# Nanobody edits against a Sphingomonas BLUF domain-containing protein

Target sequence: MHQIIYISTARPGITQADVDAVLTSSRANNARDGITGLLISDGTRFLQALEGQRKLVETAYDRIRRDARHRAAVILSSKDISDRQFGSWDMAFGGFGKIRDGGALRDVVDRLVAEVRDPNTRALFSGFTRIARKTAA

Starting nanobody, numbered sequentially: QVQLQESGGGLVQAGGSLRLSCAASGITGIINDTAWYRQTPGKQRERIAIIWILGYTTYVDSVKGRFTISRDDAKNTMYLQMNSLIPEDTAVYYCNLYLVGPRRGGDFWGRGTQVTVSS

Predicted complex (target, then binder):
Amino acid sequence: MHQIIYISTARPGITQADVDAVLTSSRANNARDGITGLLISDGTRFLQALEGQRKLVETAYDRIRRDARHRAAVILSSKDISDRQFGSWDMAFGGFGKIRDGGALRDVVDRLVAEVRDPNTRALFSGFTRIARKTAA
Amino acid sequence: QVQLQESGGGLVQAGGSLRLSCAASGITGIINDTAWYRQTPGKQRERIAIIWILGYTTYVDSVKGRFTISRDDAKNTMYLQMNSLIPEDTAVYYCNLYLVGPRRGGDFWGRGTQVTVSS
């Protein structure tokens, strides 16, 4: 079984409706292909994990990376795994929108990854939500 | 076992209002999103409103401004307020949860409630 985790830049002007469309399509495709994972966004970036059969995960990533709703997709982790880290979920969504209120996205993401057994996988998601707050005065 | 029960459907005249409720029980894990769907005979079930875990909502164009989805997390209950109803809103309305967690997750559905809008 294979896992890919990637980060990308959302296109300017992306909306909640755009993210909703991505999630709806991902859940249908992932259910068909036996892919599990987690997608989160801070309004300017996406972070996503994909887990499943290697060829299907690689095909899904290739389709995702060409999607016009984001750009500059970079693989942060690509590895074989013995057990799914995100359970039997087709795709969970941790959040999207303006992250001016500090902890809301972080708290939801921490709840969603609490059951992830791989500390490196959990840290990528936890770290994503904590870095976005550095520029406040 | 996760169970969803819709209520509040019925017959209403055009221009009228209804409030649908969906009571959830047996929830294991985290509710990632909740939604209302509707289905007319011969057509596929359509999602008309969704509320995500952080509270953001989206609606299909045909119901924007007329329908409002909301939830009461303390009661595990979701609502759909339906105003300015038109005959085209006649359908069976289903509530839906998407659960995430270490156990069996994914979509869970209610049995549906009929809404009939007469002219």
């Amino acid at each position: 079984m294979h896992q890919i985790i990637y980060i990308s830049t959302a296109r300017p002007g992306i909306t909640q409706a755009d993210v909703d469309a991505v999630l709806t399509s991902s859940r249908a495709n992932n259910a068909r292909d036996g892919i599990t994972g987690l997608l989160i966004s801070d309004g300017t970036r996406f972070l996503q994990a994909l887990e499943g059969q290697r060829k299907l995960v690689e095909t899904a990533y290739d389709r995702i990376r060409r999607d016009a709703r984001h750009r500059a997709a970079v693989i942060l982790s690509s590895k074989d795994i013995s057990d799914r880290q995100f359970g039997s979920w087709d795709m969970a969504f941790g959040g999207f929108g303006k992250i001016r209120d500090g902890g809301a996205l972080r708290d939801v993401v921490d709840r969603l990854v609490a059951e992830v057994r791989d500390p490196n996988t959990r840290a990528l998601f936890s770290g994503f939500t904590r870095i976005a707050r550095k520029t406040a005065a | 076992q996760v169970q969803l029960q819709e209520s509040g459907g019925g017959l209403v005249q055009a221009g009228g209002s209804l409030r649908l409720s969906c009571a959830a029980s047996g929830i294991t894990g985290i509710i990632n999103d909740t939604a209302w769907y509707r289905q007319t005979p011969g057509k596929q079930r359509e999602r008309i409103a969704i509320i995500w875990i952080l509270g953001y909502t989206t609606y299909v164009d045909s119901v924007k401004g007329r329908f409002t989805i909301s939830r009461d997390d303390a009661k595990n209950t979701m609502y759909l307020q339906m105003n300015s109803l038109i005959p085209e809103d006649t359908a069976v309305y289903y509530c839906n949860l998407y659960l995430v967690g270490p156990r069996r997750g994914g979509d869970f559905w209610g049995r549906g409630t009929q809404v009939t809008v007469s002219s």

All structures and effects on binding came from a model's predictions, not from measurement.

## Candidate 1: Y56G

The binder was changed by Y56G in CDR2, where Tyr56 had packed against target Gln16, Phe96 and Gly97 and hydrogen-bonded to the Phe96 backbone. What followed for predicted binding was enhancement, and this candidate became the template, the best design so far. Gly56 only grazed Gln16. Lost contacts do not explain a gain, though glycine may have relieved crowding or strain.

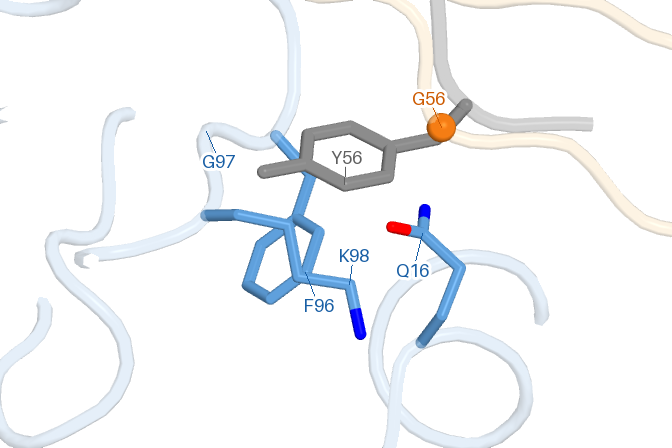
Y56G near target Gln16, Phe96 and Gly97, with the old side chain gray, the new residue orange and the target blue. Here and below, any dashes link polar atoms that lie close in one sampled model; a bond that most other predictions lack is treated as absent in the text.

## Candidate 2: D33N, I50F, L54A

Binder Asp33 (CDR1) had formed a salt bridge with target Arg27. In CDR2, Ile50 had brushed target Asp20, and Leu54 had rested on target Ala104, Leu105 and Val108. With all three edits applied, predicted binding was greatly reduced. The pose shifted: Asn33 lost the bridge, Phe50 met target Leu23, and Ala54 met target Gly94. Leaving Leu54's hydrophobic patch plausibly contributed.

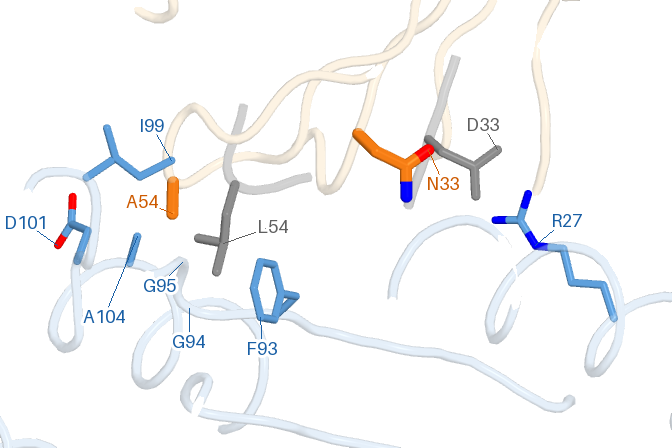
L54A and D33N with target Arg27, Gly94 and Ala104.

## Candidate 3: V100I

Val100, in the binder's CDR3, had packed against target Trp89 and Ala92. The V100I variant was predicted to bind less strongly than the template. Ile100 kept both contacts and added target Leu112, so the contacts do not explain the decline. The extra carbon may have fitted poorly.

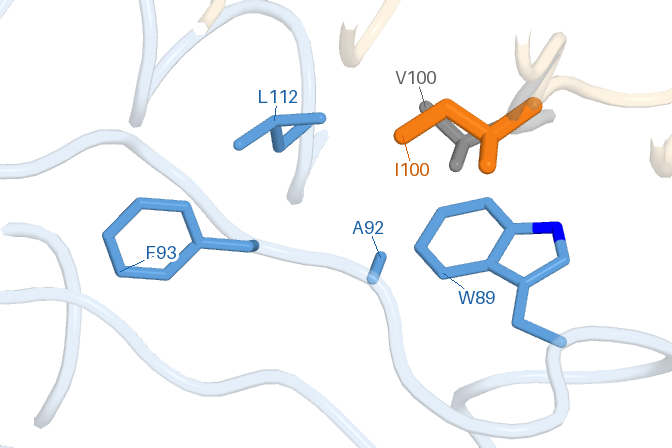
V100I among target Trp89, Ala92 and Leu112.

## Candidate 4: D33R, T58N, V100M

Binder Asp33 had paired with target Arg27, Thr58 (CDR2) had touched target Asp20, and Val100 had lain against target Trp89 and Ala92. The predicted call for these edits was binding much weaker than the template's. The model could not place the binder reliably. Arginine facing Arg27 could have caused repulsion, but no edit was isolated.

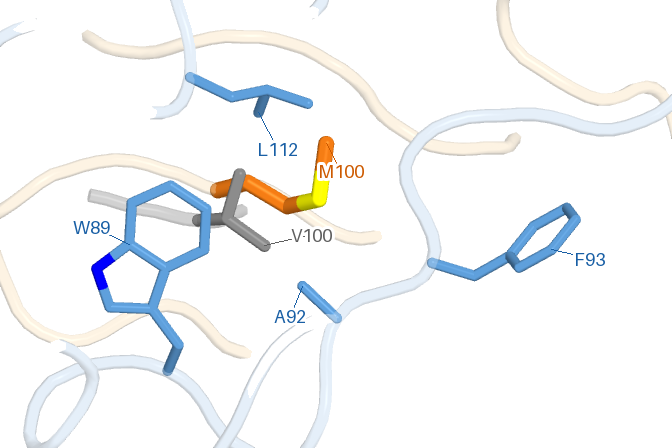
V100M beside target Trp89, Ala92 and Leu112.

## Candidate 5: V100T

The binder was changed by V100T, at the valine touching target Trp89 and Ala92. What followed for predicted binding was severe impairment. Thr100 kept Trp89 but lost Ala92. Threonine resembles valine with a hydroxyl replacing a methyl, so this site appeared to need nonpolar character as well as the right size.

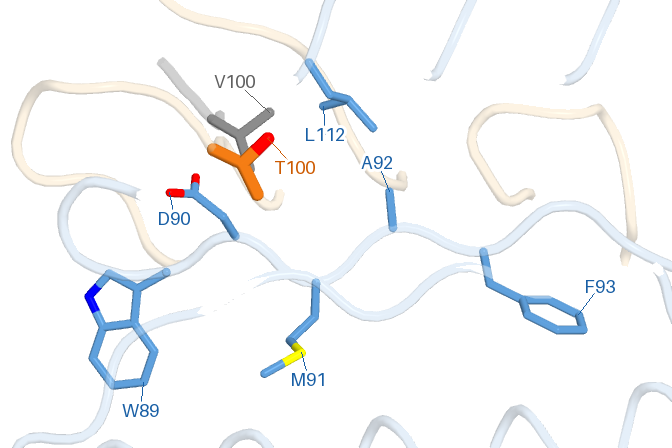
V100T with target Trp89, Ala92 and Phe93.

## Candidate 6: L54Q, T58A, Y98Q

Binder Leu54 had covered target Ala104, Leu105 and Val108, and Thr58 had touched target Asp20. Tyr98 (CDR3) had packed on target Arg27 and hydrogen-bonded to the target's Met91 backbone. With these edits applied, binding was predicted to fall sharply. No dependable pose emerged. A polar amide probably suited Leu54's hydrophobic patch badly, although any of the edits could have mattered.

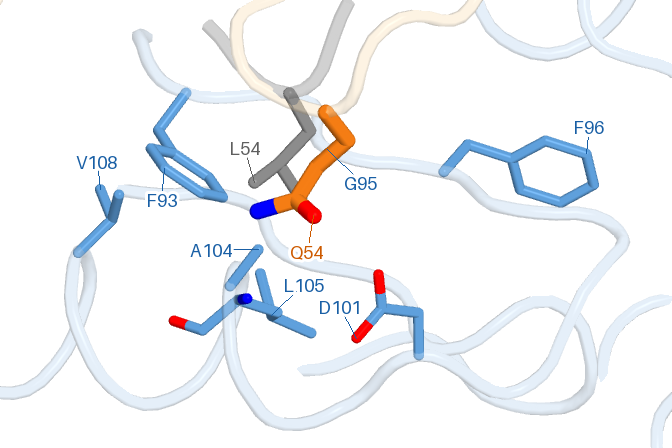
L54Q near target Ala104, Leu105 and Val108.

## Candidate 7: I30Q, W52Q, L54V

Binder Ile30 (CDR1) had packed against target Arg111 and Leu112, Trp52 (CDR2) against target Asp20 and Leu23, and Leu54 against the target's Ala104 patch. The variant was predicted to bind far less strongly than the template. Gln30 and Gln52 hydrogen-bonded to target Arg111 and Gln16 respectively, while Val54 moved to target Gly95 and Phe96. The new bonds apparently could not replace the packing lost at positions 52 and 54.

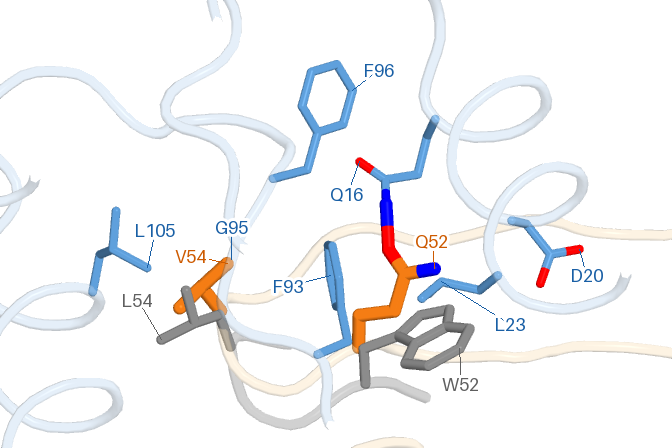
L54V and W52Q with target Gln16, Leu23, Gly95 and Phe96.

## Candidate 8: W52Y, T58V, Y98R

Binder Trp52 had contacted target Asp20 and Leu23, Thr58 target Asp20, and Tyr98 target Arg27 and Met91. The predicted call was improved binding, and all three edits entered the template. Tyr52 kept the packing, reached target Gln16 and hydrogen-bonded to Asp20. Val58 lay against target Gln16, Ala17 and Asp20. A fuller fit along this helix may have offset Arg98 sitting near the like-charged Arg27 and binder Val100 losing target Trp89.

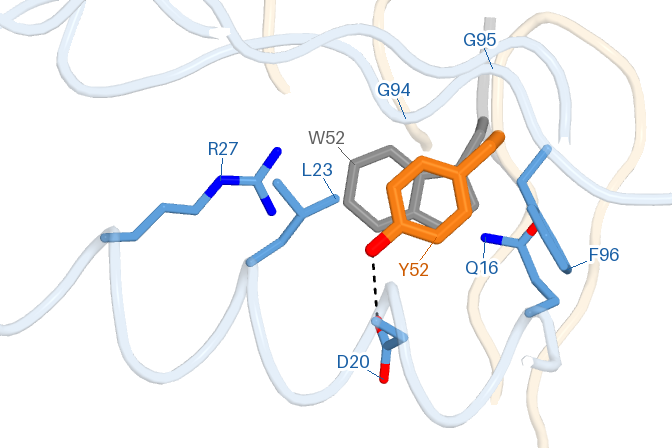
W52Y beside target Gln16, Asp20 and Leu23.

## Candidate 9: G56R, G101S, R103F

The binder was changed at Gly56, which had grazed target Gln16, and in CDR3 at Gly101, whose backbone had hydrogen-bonded to target Ser88, and Arg103, which had sat near target Arg117. What followed for predicted binding was a large impairment. The pose became uncertain. Replacing either glycine may have crowded the interface or restricted a loop.

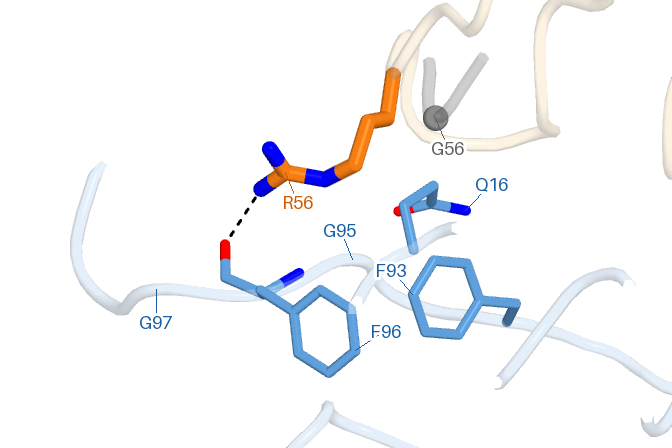
G56R near target Gln16, Phe96 and Gly97.

## Candidate 10: I53V, G101H, R103Y

Binder Ile53 (CDR2) had packed on target Phe93 and Val108, Gly101 had bonded to target Ser88, and Arg103 had neighbored target Arg117. With these edits applied, predicted binding was reduced. Val53 made only marginal contact, while His101 hydrogen-bonded to target Glu115, and Tyr103 to Arg117 and the Glu115 backbone. These added bonds leave the decline unexplained, though losing Gly101 may have been costly.

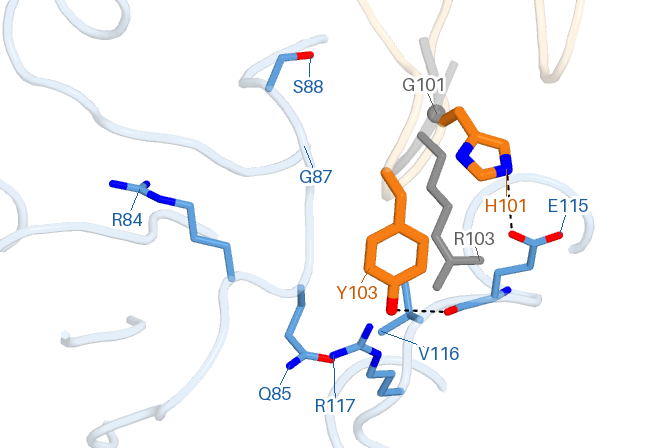
R103Y and G101H with target Ser88, Glu115 and Arg117.

## Candidate 11: Y52M, L54E, G56P

Binder Tyr52 had engaged target Gln16, Asp20 and Leu23, Leu54 had packed on target Phe93, Ala104 and Leu105, and Gly56 had skimmed Gln16. The variant was expected to bind much less strongly than the template. It had no trustworthy pose. Losing a hydroxyl, placing charge on a hydrophobic patch and stiffening CDR2 were all plausible causes.

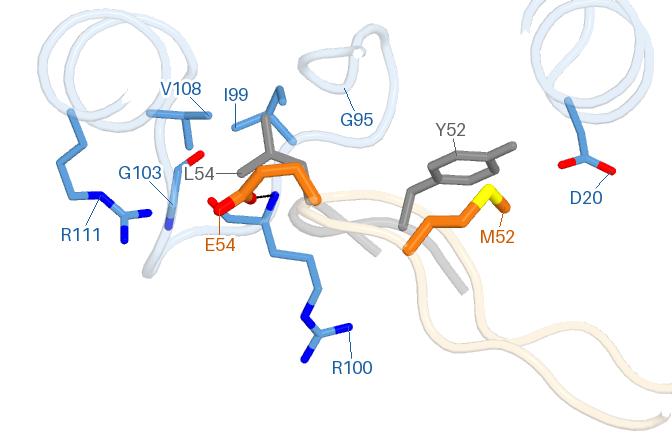
L54E and Y52M with target Asp20, Gly95 and Val108.

## Candidate 12: I53L, G56R, G101L

Binder Ile53 had touched target Phe93 and Val108, Gly56 had grazed target Gln16, and Gly101 had bonded to target Ser88. The predicted call was greatly weakened binding. The model settled on no reliable placement. As in candidate 9, both glycines were replaced, suggesting that at least one site needed to stay small or flexible.

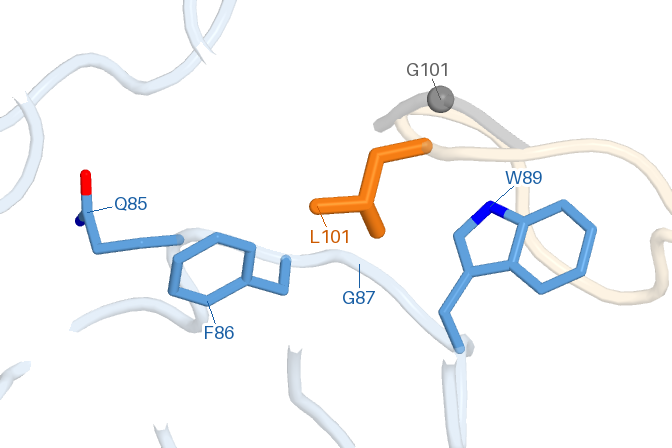
G101L near target Phe86, Gly87 and Trp89.

## Candidate 13: N32E, G56E, V58S

The binder was changed at Asn32 (CDR1), which had packed on target Phe93 and bonded to its backbone, at Gly56 beside target Gln16, and at Val58 on target Gln16, Ala17 and Asp20. What followed for predicted binding was heavy impairment. Glu32 kept Phe93 and took over the salt bridge to target Arg27 from binder Asp33. Glu56 packed on Gln16, but Ser58 lost steady contact and binder Tyr52 left target Leu23. The looser hold on that helix probably hurt.

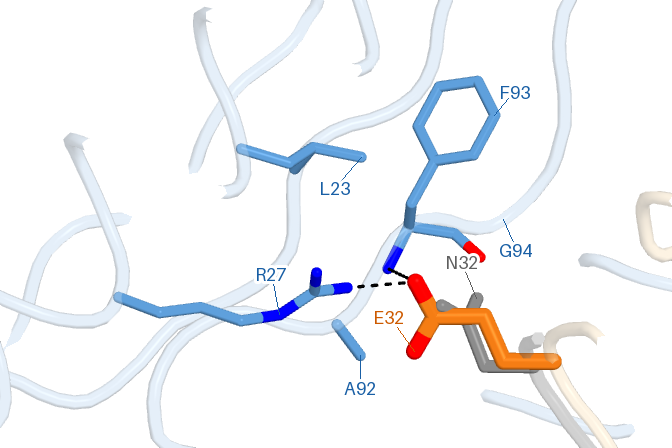
N32E with target Leu23, Arg27 and Phe93.

## Candidate 14: N32E, D33S, I53V

Binder Asn32 had held target Phe93, Asp33 had paired with target Arg27, and Ile53 had touched Phe93 and target Val108. With these edits applied, predicted binding was enhanced, and the candidate became the template. Glu32 both held Phe93 and bridged to Arg27, Ser33 made no lasting contact, and Val53 kept Val108. One acid seemed sufficient for Arg27. The contrast with candidate 13 suggested that N32E depended on its accompanying edits.

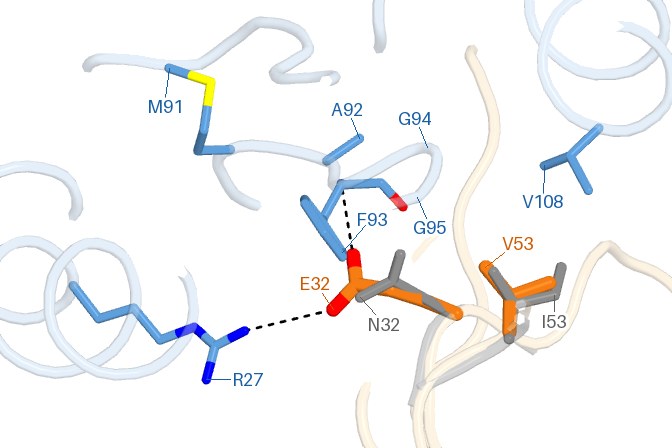
N32E and I53V with target Arg27, Phe93 and Val108.

## Candidate 15: I30S, V53P, R104Y

Binder Ile30 had packed on target Arg111 and Leu112, and Val53 on target Val108, while Arg104 (CDR3) had no stable partner. The variant was predicted to bind far less strongly than the template. Ser30 hydrogen-bonded to Arg111, but neither Pro53 nor Tyr104 engaged the target steadily. Lost nonpolar packing along this target helix was the likely cost.

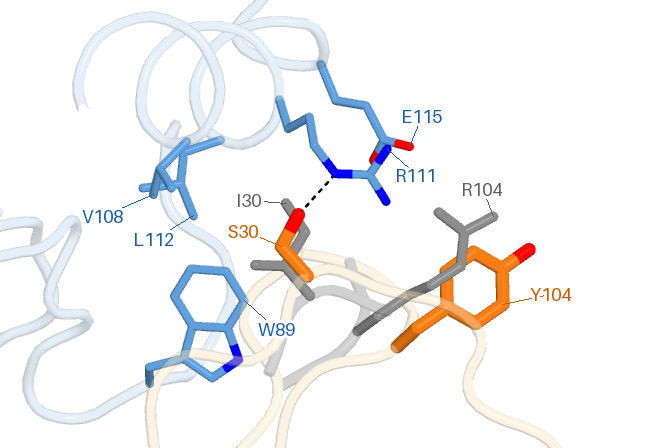
I30S and R104Y with target Arg111, Leu112 and Glu115.

## Candidate 16: T57A, P102G, R104K

Binder Thr57 (CDR2) had brushed target Gln16, Pro102 (CDR3) had packed on target Phe86 and Glu115, and Arg104 had lacked steady contact. The predicted call was weakened binding relative to the template. Gly102 merely grazed target Ser88 and Trp89, Ala57 and Lys104 made no lasting contact, and binder Val53 lost target Val108. Proline's packing and rigidity may both have been missed.

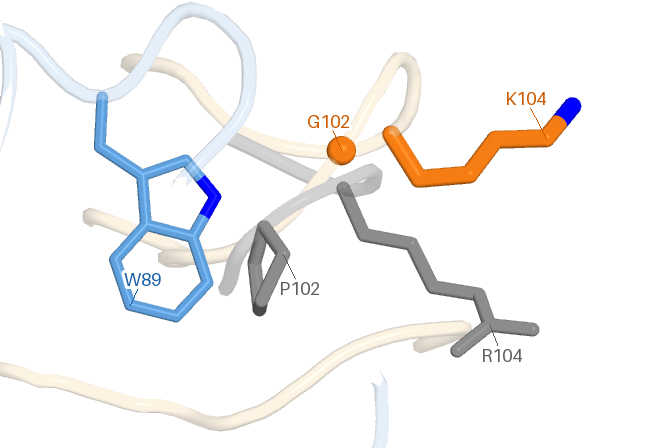
P102G and R104K near target Trp89, with the old binder laid onto the new pose.

## Candidate 17: V53F, L54W, P102N

The binder was changed at Val53 on target Val108, Leu54 on target Gly95, Ala104 and Leu105, and Pro102 on target Phe86 and Glu115. What followed for predicted binding was impairment. Phe53 added target Gly94 and Gly95, Trp54 reached target Gln16, Phe93 and Phe96, and Asn102 disengaged. The pose shifted, separating binder Glu32 from Phe93, perhaps because the rings were too bulky.

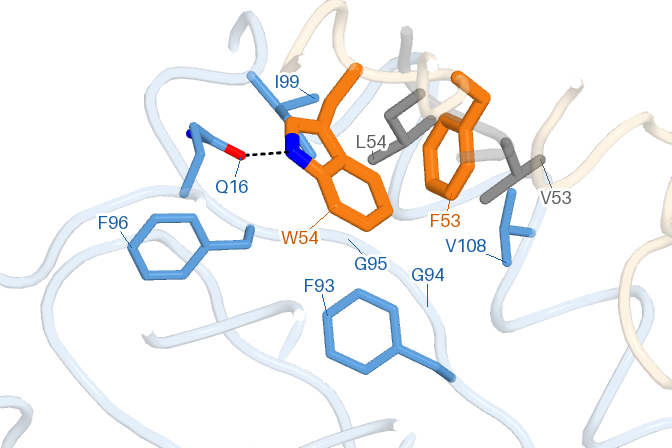
L54W and V53F with target Gln16, Phe93, Phe96 and Val108.

## Candidate 18: I50H, P102E, G105L

Binder Ile50 had grazed target Asp20, Pro102 had packed on target Phe86 and Glu115, and Gly105 (CDR3) had skimmed target Trp89. With these edits applied, predicted binding was strongly reduced. His50 stayed marginal, and Leu105 met target Asp90. Glu102 lost Phe86 and, despite a backbone hydrogen bond, placed its charge near Glu115, probably causing repulsion.

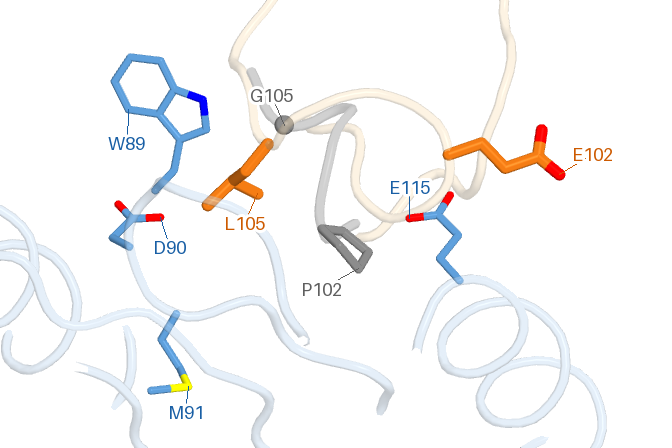
P102E and G105L near target Trp89, Asp90 and Glu115, with the old binder laid onto the new pose.

## The final design

Candidate 14 was the best overall, carrying N32E, D33S, W52Y, I53V, Y56G, T58V and Y98R. Its interface was modelled with confidence, and its predicted binding was far better than the starting design's.

Final sequence: QVQLQESGGGLVQAGGSLRLSCAASGITGIIESTAWYRQTPGKQRERIAIIYVLGGTVYVDSVKGRFTISRDDAKNTMYLQMNSLIPEDTAVYYCNLRLVGPRRGGDFWGRGTQVTVSS

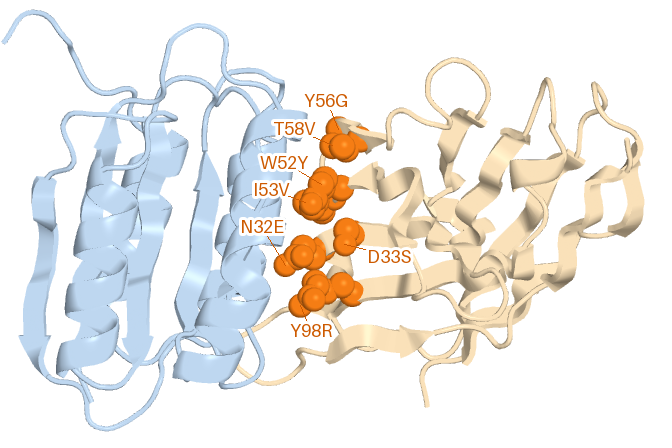
The final complex, with the target pale blue, the binder pale orange and side chains that differ from the start as orange spheres.

## What this target wants from a binder

The predictions favored nonpolar side chains of moderate size: binder Ile30 on target Arg111 and Leu112, Val53 on target Val108, Leu54 on target Ala104 and Leu105, Val100 on target Ala92 and Leu112, and Pro102 on target Phe86 and Glu115. Binder Tyr52 and Val58 covered the target helix bearing Gln16 and Asp20, with the tyrosine supplying a hydrogen bond.

The favored design also paired charges: binder Glu32 with target Arg27, framework Arg47 with target Asp20, and binder Arg98 with target Asp90, despite Arg27 nearby. Glu32 additionally held the target's Phe93 backbone.

The predictions favored glycine over tyrosine at binder position 56, and valine over isoleucine or threonine at 100. Less certainly, since these edits came in groups, they argued against replacing Gly101 or Pro102, putting bulky rings at 53 and 54, or trading nonpolar packing for polar side chains, even when new hydrogen bonds formed.